The target is a putative thioesterase from Actinomycetes, and the binder is a nanobody that sits on a site made mostly of loops.

Target sequence: MNDLTGLQAQRDFDVTDADTAAALGSGTVGVLGTPRLLAWLEAATVSALDGRLGDGETSVGTRVDLKHRKPSAVGSTVRCAAEVTGHDGRKLEFRATAHADDGTLLAEAAIHRAIVDESAFA

Starting nanobody: EVQLVESGGGLVQAGGSLRLSCAASGSISSIVAMGWYRQAPGKQRVVVASISSKGYAAYSNSVKGRFTISRDNAKNTVYLQMNSLKPEDTAVYYCWLVLESFSEYWGQGTQVTVSS

A model of the two together, with the target as the first chain:
Amino acid sequence: MNDLTGLQAQRDFDVTDADTAAALGSGTVGVLGTPRLLAWLEAATVSALDGRLGDGETSVGTRVDLKHRKPSAVGSTVRCAAEVTGHDGRKLEFRATAHADDGTLLAEAAIHRAIVDESAFA
Amino acid sequence: EVQLVESGGGLVQAGGSLRLSCAASGSISSIVAMGWYRQAPGKQRVVVASISSKGYAAYSNSVKGRFTISRDNAKNTVYLQMNSLKPEDTAVYYCWLVLESFSEYWGQGTQVTVSS
Repeated sequence: MNDLTGLQAQRDFDVTDADTAAALGSGTVGVLGTPRLLAWLEAATVSALDGRLGDGETSVGTRVDLKHRKPSAVGSTVRCAAEVTGHDGRKLEFRATAHADDGTLLAEAAIHRAIVDESAFA
Repeated sequence: EVQLVESGGGLVQAGGSLRLSCAASGSISSIVAMGWYRQAPGKQRVVVASISSKGYAAYSNSVKGRFTISRDNAKNTVYLQMNSLKPEDTAVYYCWLVLESFSEYWGQGTQVTVSS
């Protein structure tokens, strides 16, 4: 089992009217909802592992500590980046961030994923 | 420290139109979005439309195609053009904005009543 520490990826996402807290039902505000931002940050963690897990393996999110620091309006772009910061057996730790086009920090997170057999979740 | 002043509400027959205005003043640097919410009697306040500082608009499904939100960034003013009004559009309409700090501000509301 190779050490996955240092693997990273970036993903860019555009905020649409389907992505607001109001649209998601997680709040009433017409800006990017925290649950959607978390999904985008997790997508970046998945992208960091692309091609690096064994046959028949996948990963699942298990723990999140997210600080959503600034709102993002509909029509803005959010750059999500994730890096593996720890690997212990089947447990992976990530540092993840979200930035606006101008480099402003929008969010930061610690994300844990577990490597699991796909057949165990099928 | 932020004031929102709505105008343009009133009584209108079904099928008619109204235009709401809302001017923001005070400590209003770094506005991320402005918009309109409404509250019908006995119901929760819900979003109607919002518009980002770059001009991207979002609408609830119940008003798409009938309402248009716009803004004048120089005047920090948001407008809601309401066409083809229906009795179910009857509500108090609230102006809203959000700053980069996640601080939200609300107007006092303006009544819109649509008679059948």

Residues are numbered sequentially along each chain, not by an antibody scheme. The site centers on two stretches of the target. Along the first, binder Phe102 lies against target His68 through Pro71, binder Val32 meets target Pro71, and binder Tyr56 and Ala58 cover target Val74, with the tyrosine extending to Gly75. Along the second, binder Glu104 rests on target Val29, while target Gly30 contacts binder Trp96 and makes a backbone hydrogen bond with the nanobody's framework Tyr37.

All structures and binding effects here are computed, and none has been measured. Each variant changes the binder and is compared with the working design, the best sequence so far.

## Variant 1

Alanine in place of Val98 and tyrosine in place of Phe102, both in CDR3, are strongly disfavored by the calculation. Val98 only grazes target Val31, whereas Phe102 covers target His68 through Pro71. The variant has no reliable pose, so the effect of shrinking one side chain cannot be separated from that of adding a hydroxyl to the other.

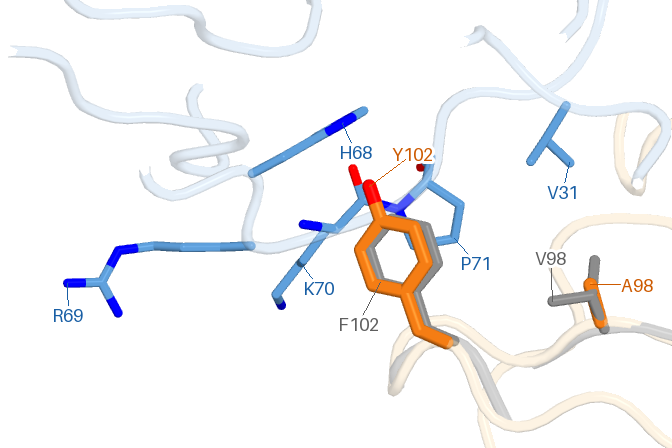
Alanine at 98 and tyrosine at 102 near target Val31 and His68 through Pro71, with old side chains gray, new ones orange and target residues blue. Dashes in these pictures mark polar contacts in a single prediction; some don't hold up in repeat predictions, and the text doesn't count them.

## Variant 2

With phenylalanine in place of Tyr56 in CDR2 and isoleucine in place of Glu104 in CDR3, predicted binding is essentially unchanged. Phe56 keeps target Gly75 but loses Val74, and Ile104 still meets target Val29. Elsewhere, binder Val98 gains contact with target Pro71, while binder Tyr37 loses its hydrogen bond. These shifts may cancel, and the starting sequence remains the working design.

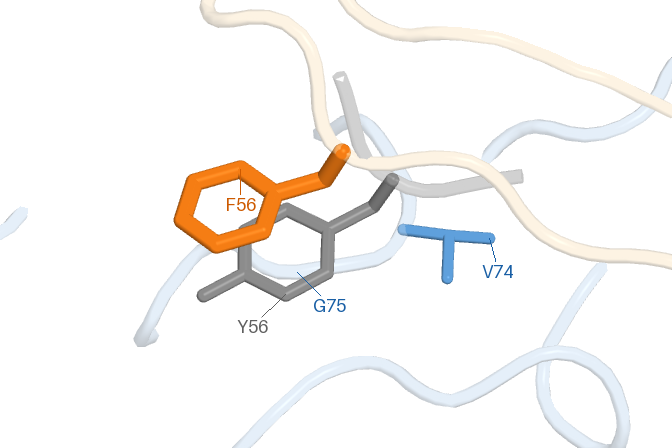
Phenylalanine in place of Tyr56, beside target Val74 and Gly75.

## Variant 3

Tyrosine in place of Val32 in CDR1, with lysine in place of Phe102, greatly reduces predicted binding. Both original residues lie against target Pro71, and the variant cannot be placed with confidence. Tyrosine may crowd the proline, and a flexible, charged lysine is probably a poor replacement for a flat ring.

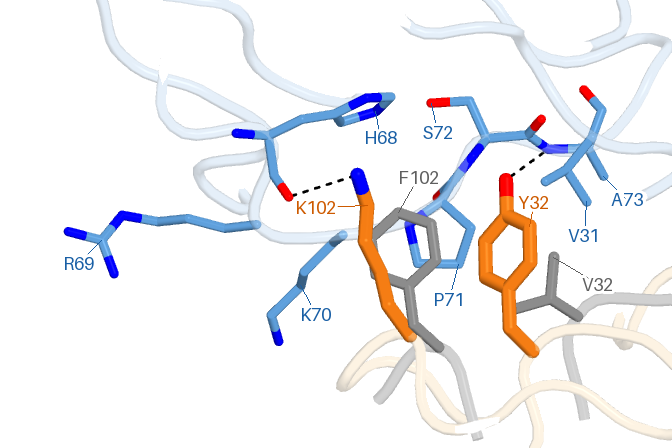
Tyrosine at 32 and lysine at 102, with target Val31 and His68 through Ala73.

## Variant 4

This variant has asparagine in place of Tyr56 and histidine in place of Phe102, and it scores far below the working design. The aromatic residues covering target Val74, Gly75 and His68 through Pro71 become smaller and more polar, and no dependable pose emerges. Lost nonpolar surface is a plausible cause.

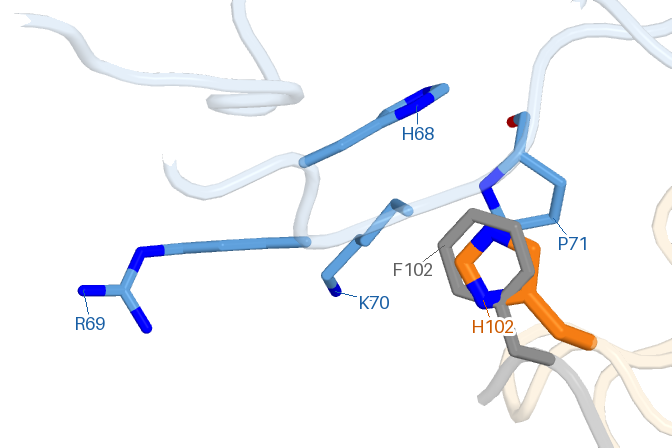
Histidine in place of Phe102, with target His68 through Pro71.

## Variant 5

Threonine in place of Ser50 in CDR2 and glutamine in place of Ser103 in CDR3 improve predicted binding. Neither serine has a steady contact with the target, and nor does Gln103. Thr50 brushes target Gly30, so its extra methyl group may fill a little space, though this is thin evidence for the gain. Both substitutions enter the working design.

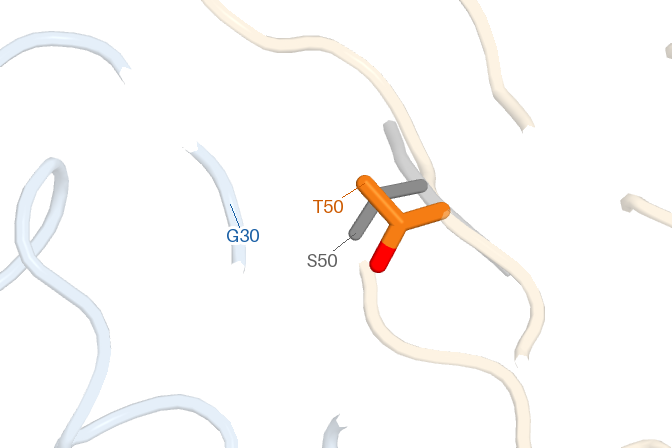
Threonine in place of Ser50, near target Gly30.

## Variant 6

The predicted effect of phenylalanine in place of Ser29 in CDR1, with serine in place of Thr50, is negative. Binder position 29 has no steady target contact before or after. Position 50 trades a light touch on target Gly30 for one on Val74. This fits a preference for threonine without isolating it.

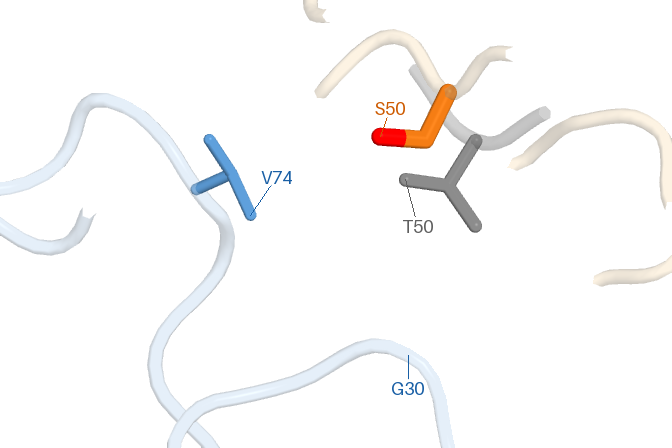
Serine in place of Thr50, with target Gly30 and Val74.

## Variant 7

Serine in place of Thr50, now with arginine in place of Lys54 in CDR2, is disfavored by the calculation. Arg54 forms a salt bridge with target Asp101, which the lysine hardly reaches, while Ser50 has no steady contact. The new charge pair is not enough, and the substitution shared with variant 6 again suggests that threonine is useful. Thr50 stays.

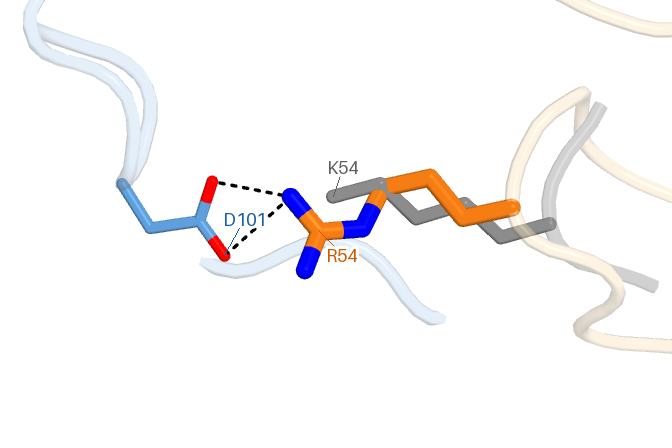
Arginine in place of Lys54, beside target Asp101.

## Variant 8

With leucine in place of Tyr59 in CDR2 and isoleucine in place of Val98, the nanobody is expected to be a much stronger binder. Position 59 skims target Asp17 with either side chain. Ile98, one carbon larger than valine, turns a marginal contact with target Val31 into packing against both Val31 and Pro71. Bridging the two stretches of the site is the likelier explanation, although the leucine may contribute. Both are carried forward.

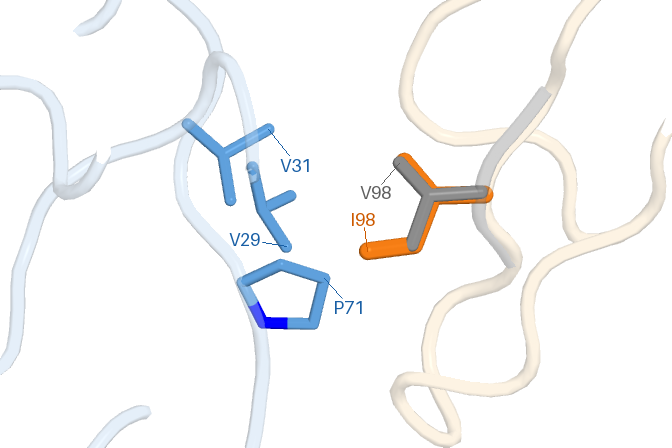
Isoleucine in place of Val98, among target Val29, Val31 and Pro71.

## Variant 9

Predicted binding is sharply reduced by threonine in place of Ile98 and leucine in place of Glu100, both in CDR3. In the working design, Ile98 sits against target Val31 and Pro71, and Glu100 forms a salt bridge with target Lys70. The variant yields no trustworthy pose. A hydroxyl in a nonpolar spot and the removal of a complementary charge could each be costly.

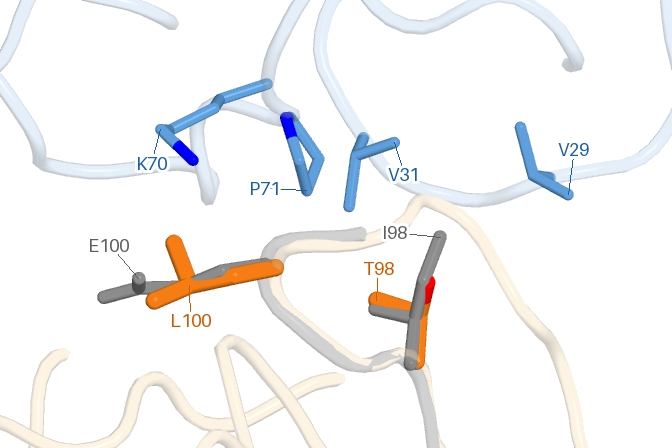
Threonine at 98 and leucine at 100, with target Val29, Val31, Lys70 and Pro71.

## Variant 10

Proline in place of Ala57 in CDR2 and tryptophan in place of Phe102 are favored by the calculation. Trp102 keeps the contacts with target His68 through Pro71, reaches target Val31, and hydrogen-bonds to the backbone of target His68 and Arg69. Its broader ring system and NH donor seem well suited to exposed backbone. Position 57 has no steady target contact either way, but proline could help by stiffening its loop. The working design takes both.

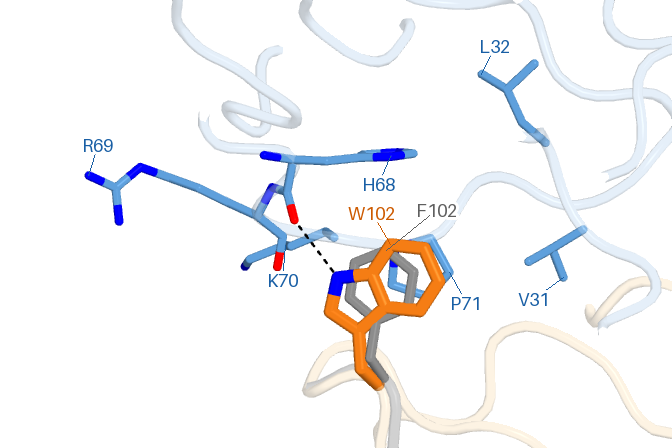
Tryptophan in place of Phe102, with target Val31, Leu32 and His68 through Pro71.

## Variant 11

Carrying valine in place of Ala58 in CDR2 and methionine in place of Ile98, this variant scores far below the working design. Position 58 still rests on target Val74. Met98 holds target Pro71 but loses Val31, suggesting that a flexible, unbranched chain fills this space less well than isoleucine. The valine may add to the cost.

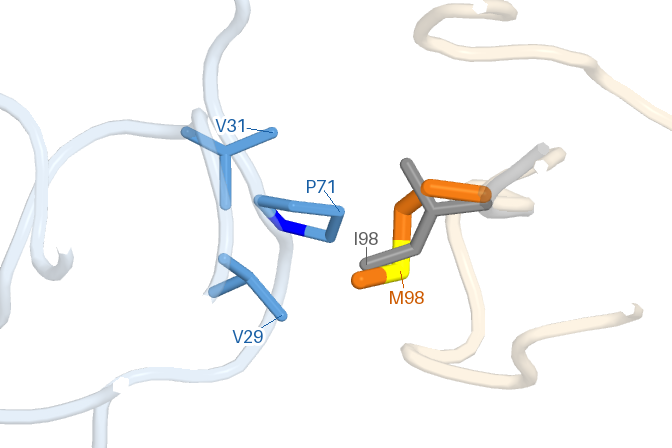
Methionine in place of Ile98, with target Val29, Val31 and Pro71.

## Variant 12

Leucine in place of Ala58, with tyrosine in place of Trp96 in CDR3, has a large negative predicted effect. Ala58 already lies against target Val74, while Trp96 now only brushes target Val29 and Val31. Leucine may be too large for the alanine's space, but without a reliable pose the cause remains open.

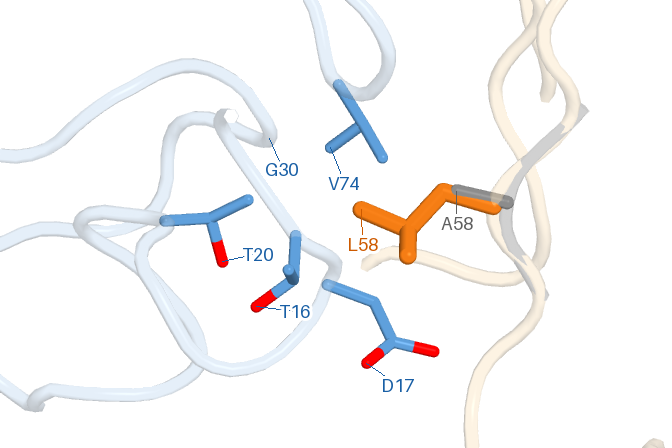
Leucine in place of Ala58, laid onto the working design's pose, near target Thr16, Asp17, Thr20, Gly30 and Val74.

## Variant 13

The calculation strongly disfavors arginine in place of Val32 together with glutamate in place of Ile98. Val32 normally meets target Pro71 and Ala73, and Ile98 meets target Val31 and Pro71. No convincing complex is found, probably because charged groups would have to shed water to sit on this nonpolar patch.

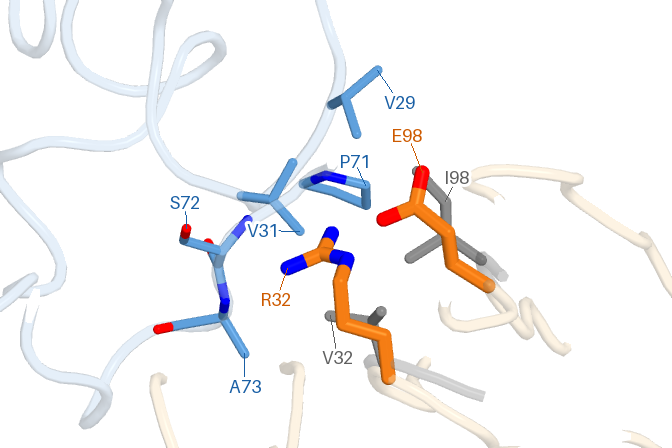
Arginine at 32 and glutamate at 98, laid onto the working design's pose, with target Val29, Val31 and Pro71 through Ala73.

## Variant 14

Valine in place of Ala58 and aspartate in place of Leu59 are expected to give a weaker binder. Val58 keeps target Val74 and adds Asp17, while position 59 loses its faint contact with that same target aspartate. Repulsion between the two acids is possible. Since every variant enlarging Ala58 has fallen behind, limited room there may also matter.

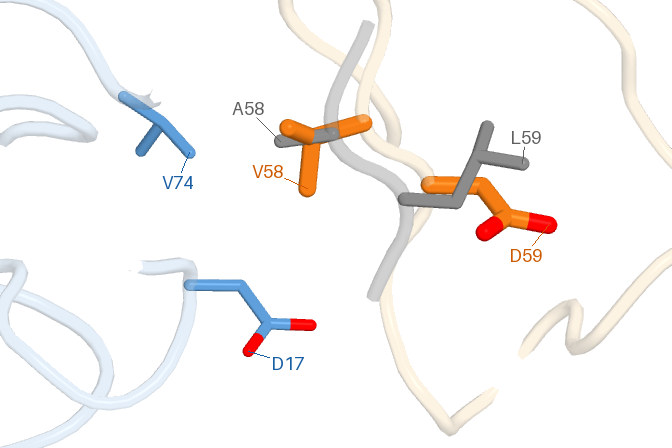
Valine at 58 and aspartate at 59, with target Asp17 and Val74.

## Variant 15

With serine in place of Thr50 and phenylalanine in place of Glu100, predicted binding is greatly reduced. Ser50 gives up the light contact with target Gly30. Phe100 lies against target Lys70 but cannot form the glutamate's salt bridge. Together with variant 9, this suggests that the charge matters, although neither variant tests it alone.

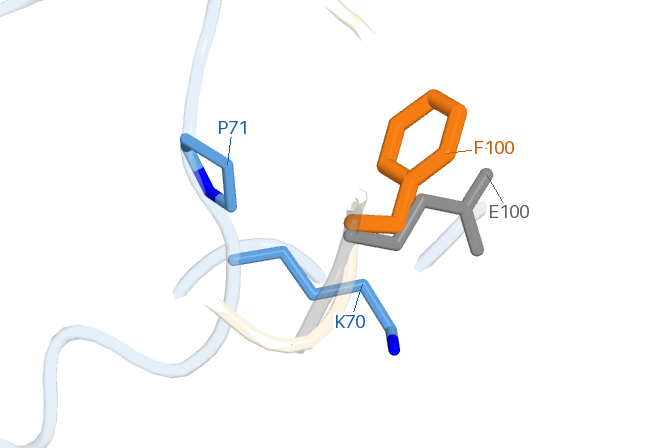
Phenylalanine in place of Glu100, beside target Lys70 and Pro71.

## Variant 16

Isoleucine in place of Ala33 in CDR1 and phenylalanine in place of Ile98 are heavily disfavored by the calculation. Ala33 just reaches target Ala73, and Ile98 fits against target Val31 and Pro71. The variant has no settled pose. Both positions remain hydrophobic, so excess bulk is a reasonable suspect.

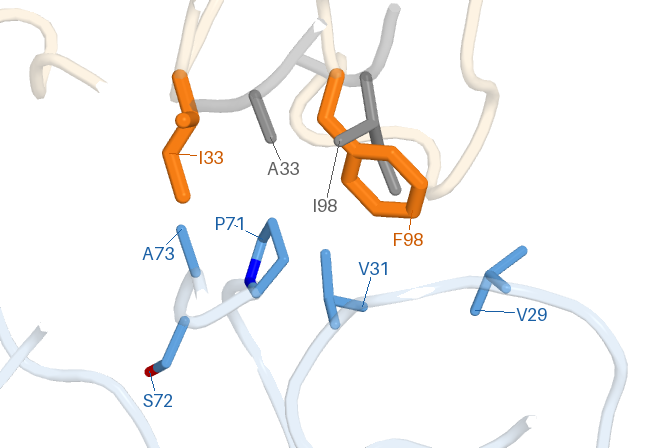
Isoleucine at 33 and phenylalanine at 98, with target Val29, Val31 and Pro71 through Ala73.

## Variant 17

For leucine in place of Ala33, with methionine in place of Leu99 in CDR3, the predicted effect is strongly negative. The original residues only graze target Ala73 and Pro71, respectively, yet the variant cannot be positioned reliably. A light contact does not necessarily mean there is room for a larger side chain.

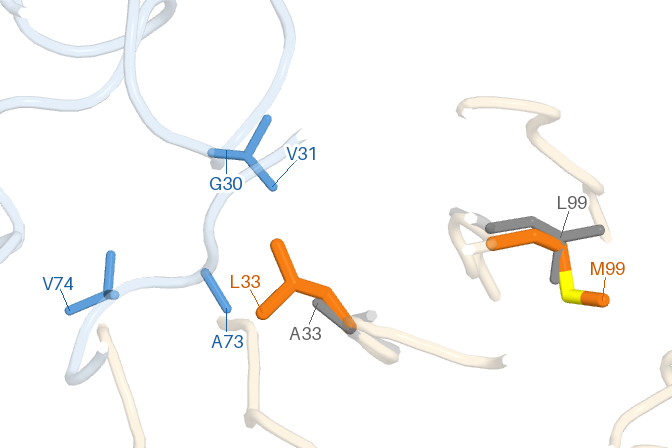
Leucine at 33 and methionine at 99, laid onto the working design's pose, with target Gly30, Val31, Ala73 and Val74.

## Variant 18

A nanobody with valine in place of Ala33 and leucine in place of Ser52 in CDR2 scores far below the working design. Both small residues lightly touch target Ala73, and Ser52 also skims target Val74. As with the other enlargements of Ala33, no credible pose results. Crowding would fit all three, though each includes a second substitution.

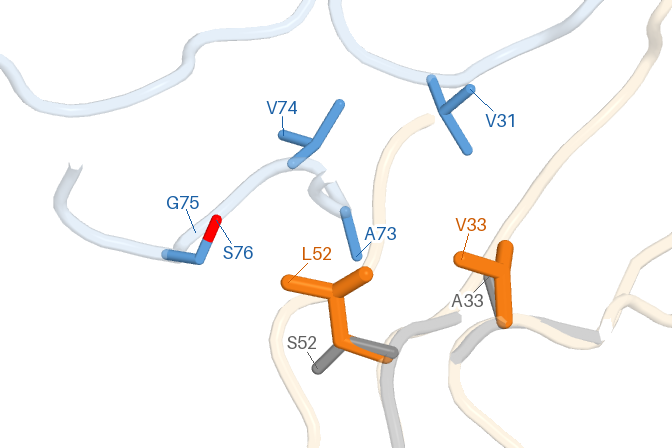
Valine at 33 and leucine at 52, laid onto the working design's pose, with target Val31 and Ala73 through Ser76.

## The resulting design

Variant 10 is the best design overall. Its modelled interface is confident, and it is expected to be a much stronger binder than the starting nanobody, from which it differs by Thr50, Pro57, Leu59, Ile98, Trp102 and Gln103.

Final sequence: EVQLVESGGGLVQAGGSLRLSCAASGSISSIVAMGWYRQAPGKQRVVVATISSKGYPALSNSVKGRFTISRDNAKNTVYLQMNSLKPEDTAVYYCWLILESWQEYWGQGTQVTVSS

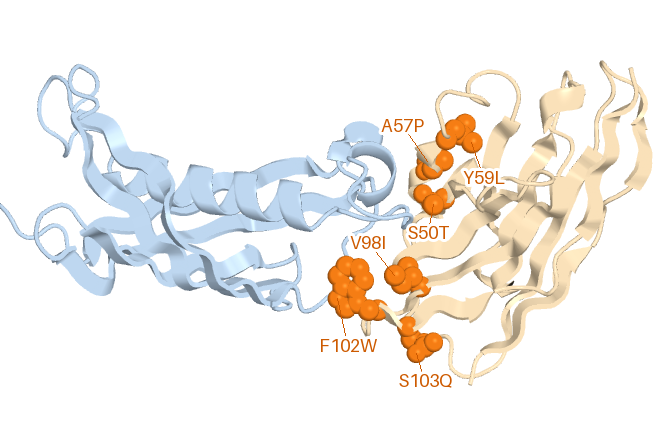
The whole final complex, with the target pale blue, the binder pale orange and side chains that differ from the start as orange spheres.

## What the predictions favor

The predictions favor closely fitted nonpolar side chains around target Val31 and Pro71. Isoleucine at binder position 98 spans both, and valine at 32 covers target Pro71 and Ala73. Tryptophan at 102 lies along target His68 through Pro71 and adds backbone hydrogen bonds. Beside this core, an aromatic residue at binder position 56 and alanine at 58 cover target Val74 and Gly75, and threonine appears preferable to serine at binder position 50.

Polar contacts complete the modelled interface. An acid at binder position 100 pairs with target Lys70. In the binder's framework, Tyr37 hydrogen-bonds to the backbone of target Thr28 and Gly30, and Lys64 forms a salt bridge with target Asp17, though neither framework position is varied here.

Because the substitutions come in pairs, preferences at single positions remain inferences. With that limit, the predictions argue against polar, charged, aromatic or unbranched replacements at binder position 98, against tyrosine, histidine or lysine at 102, and against removing the charge at 100. They also favor keeping positions 32, 33, 58 and possibly 52 small.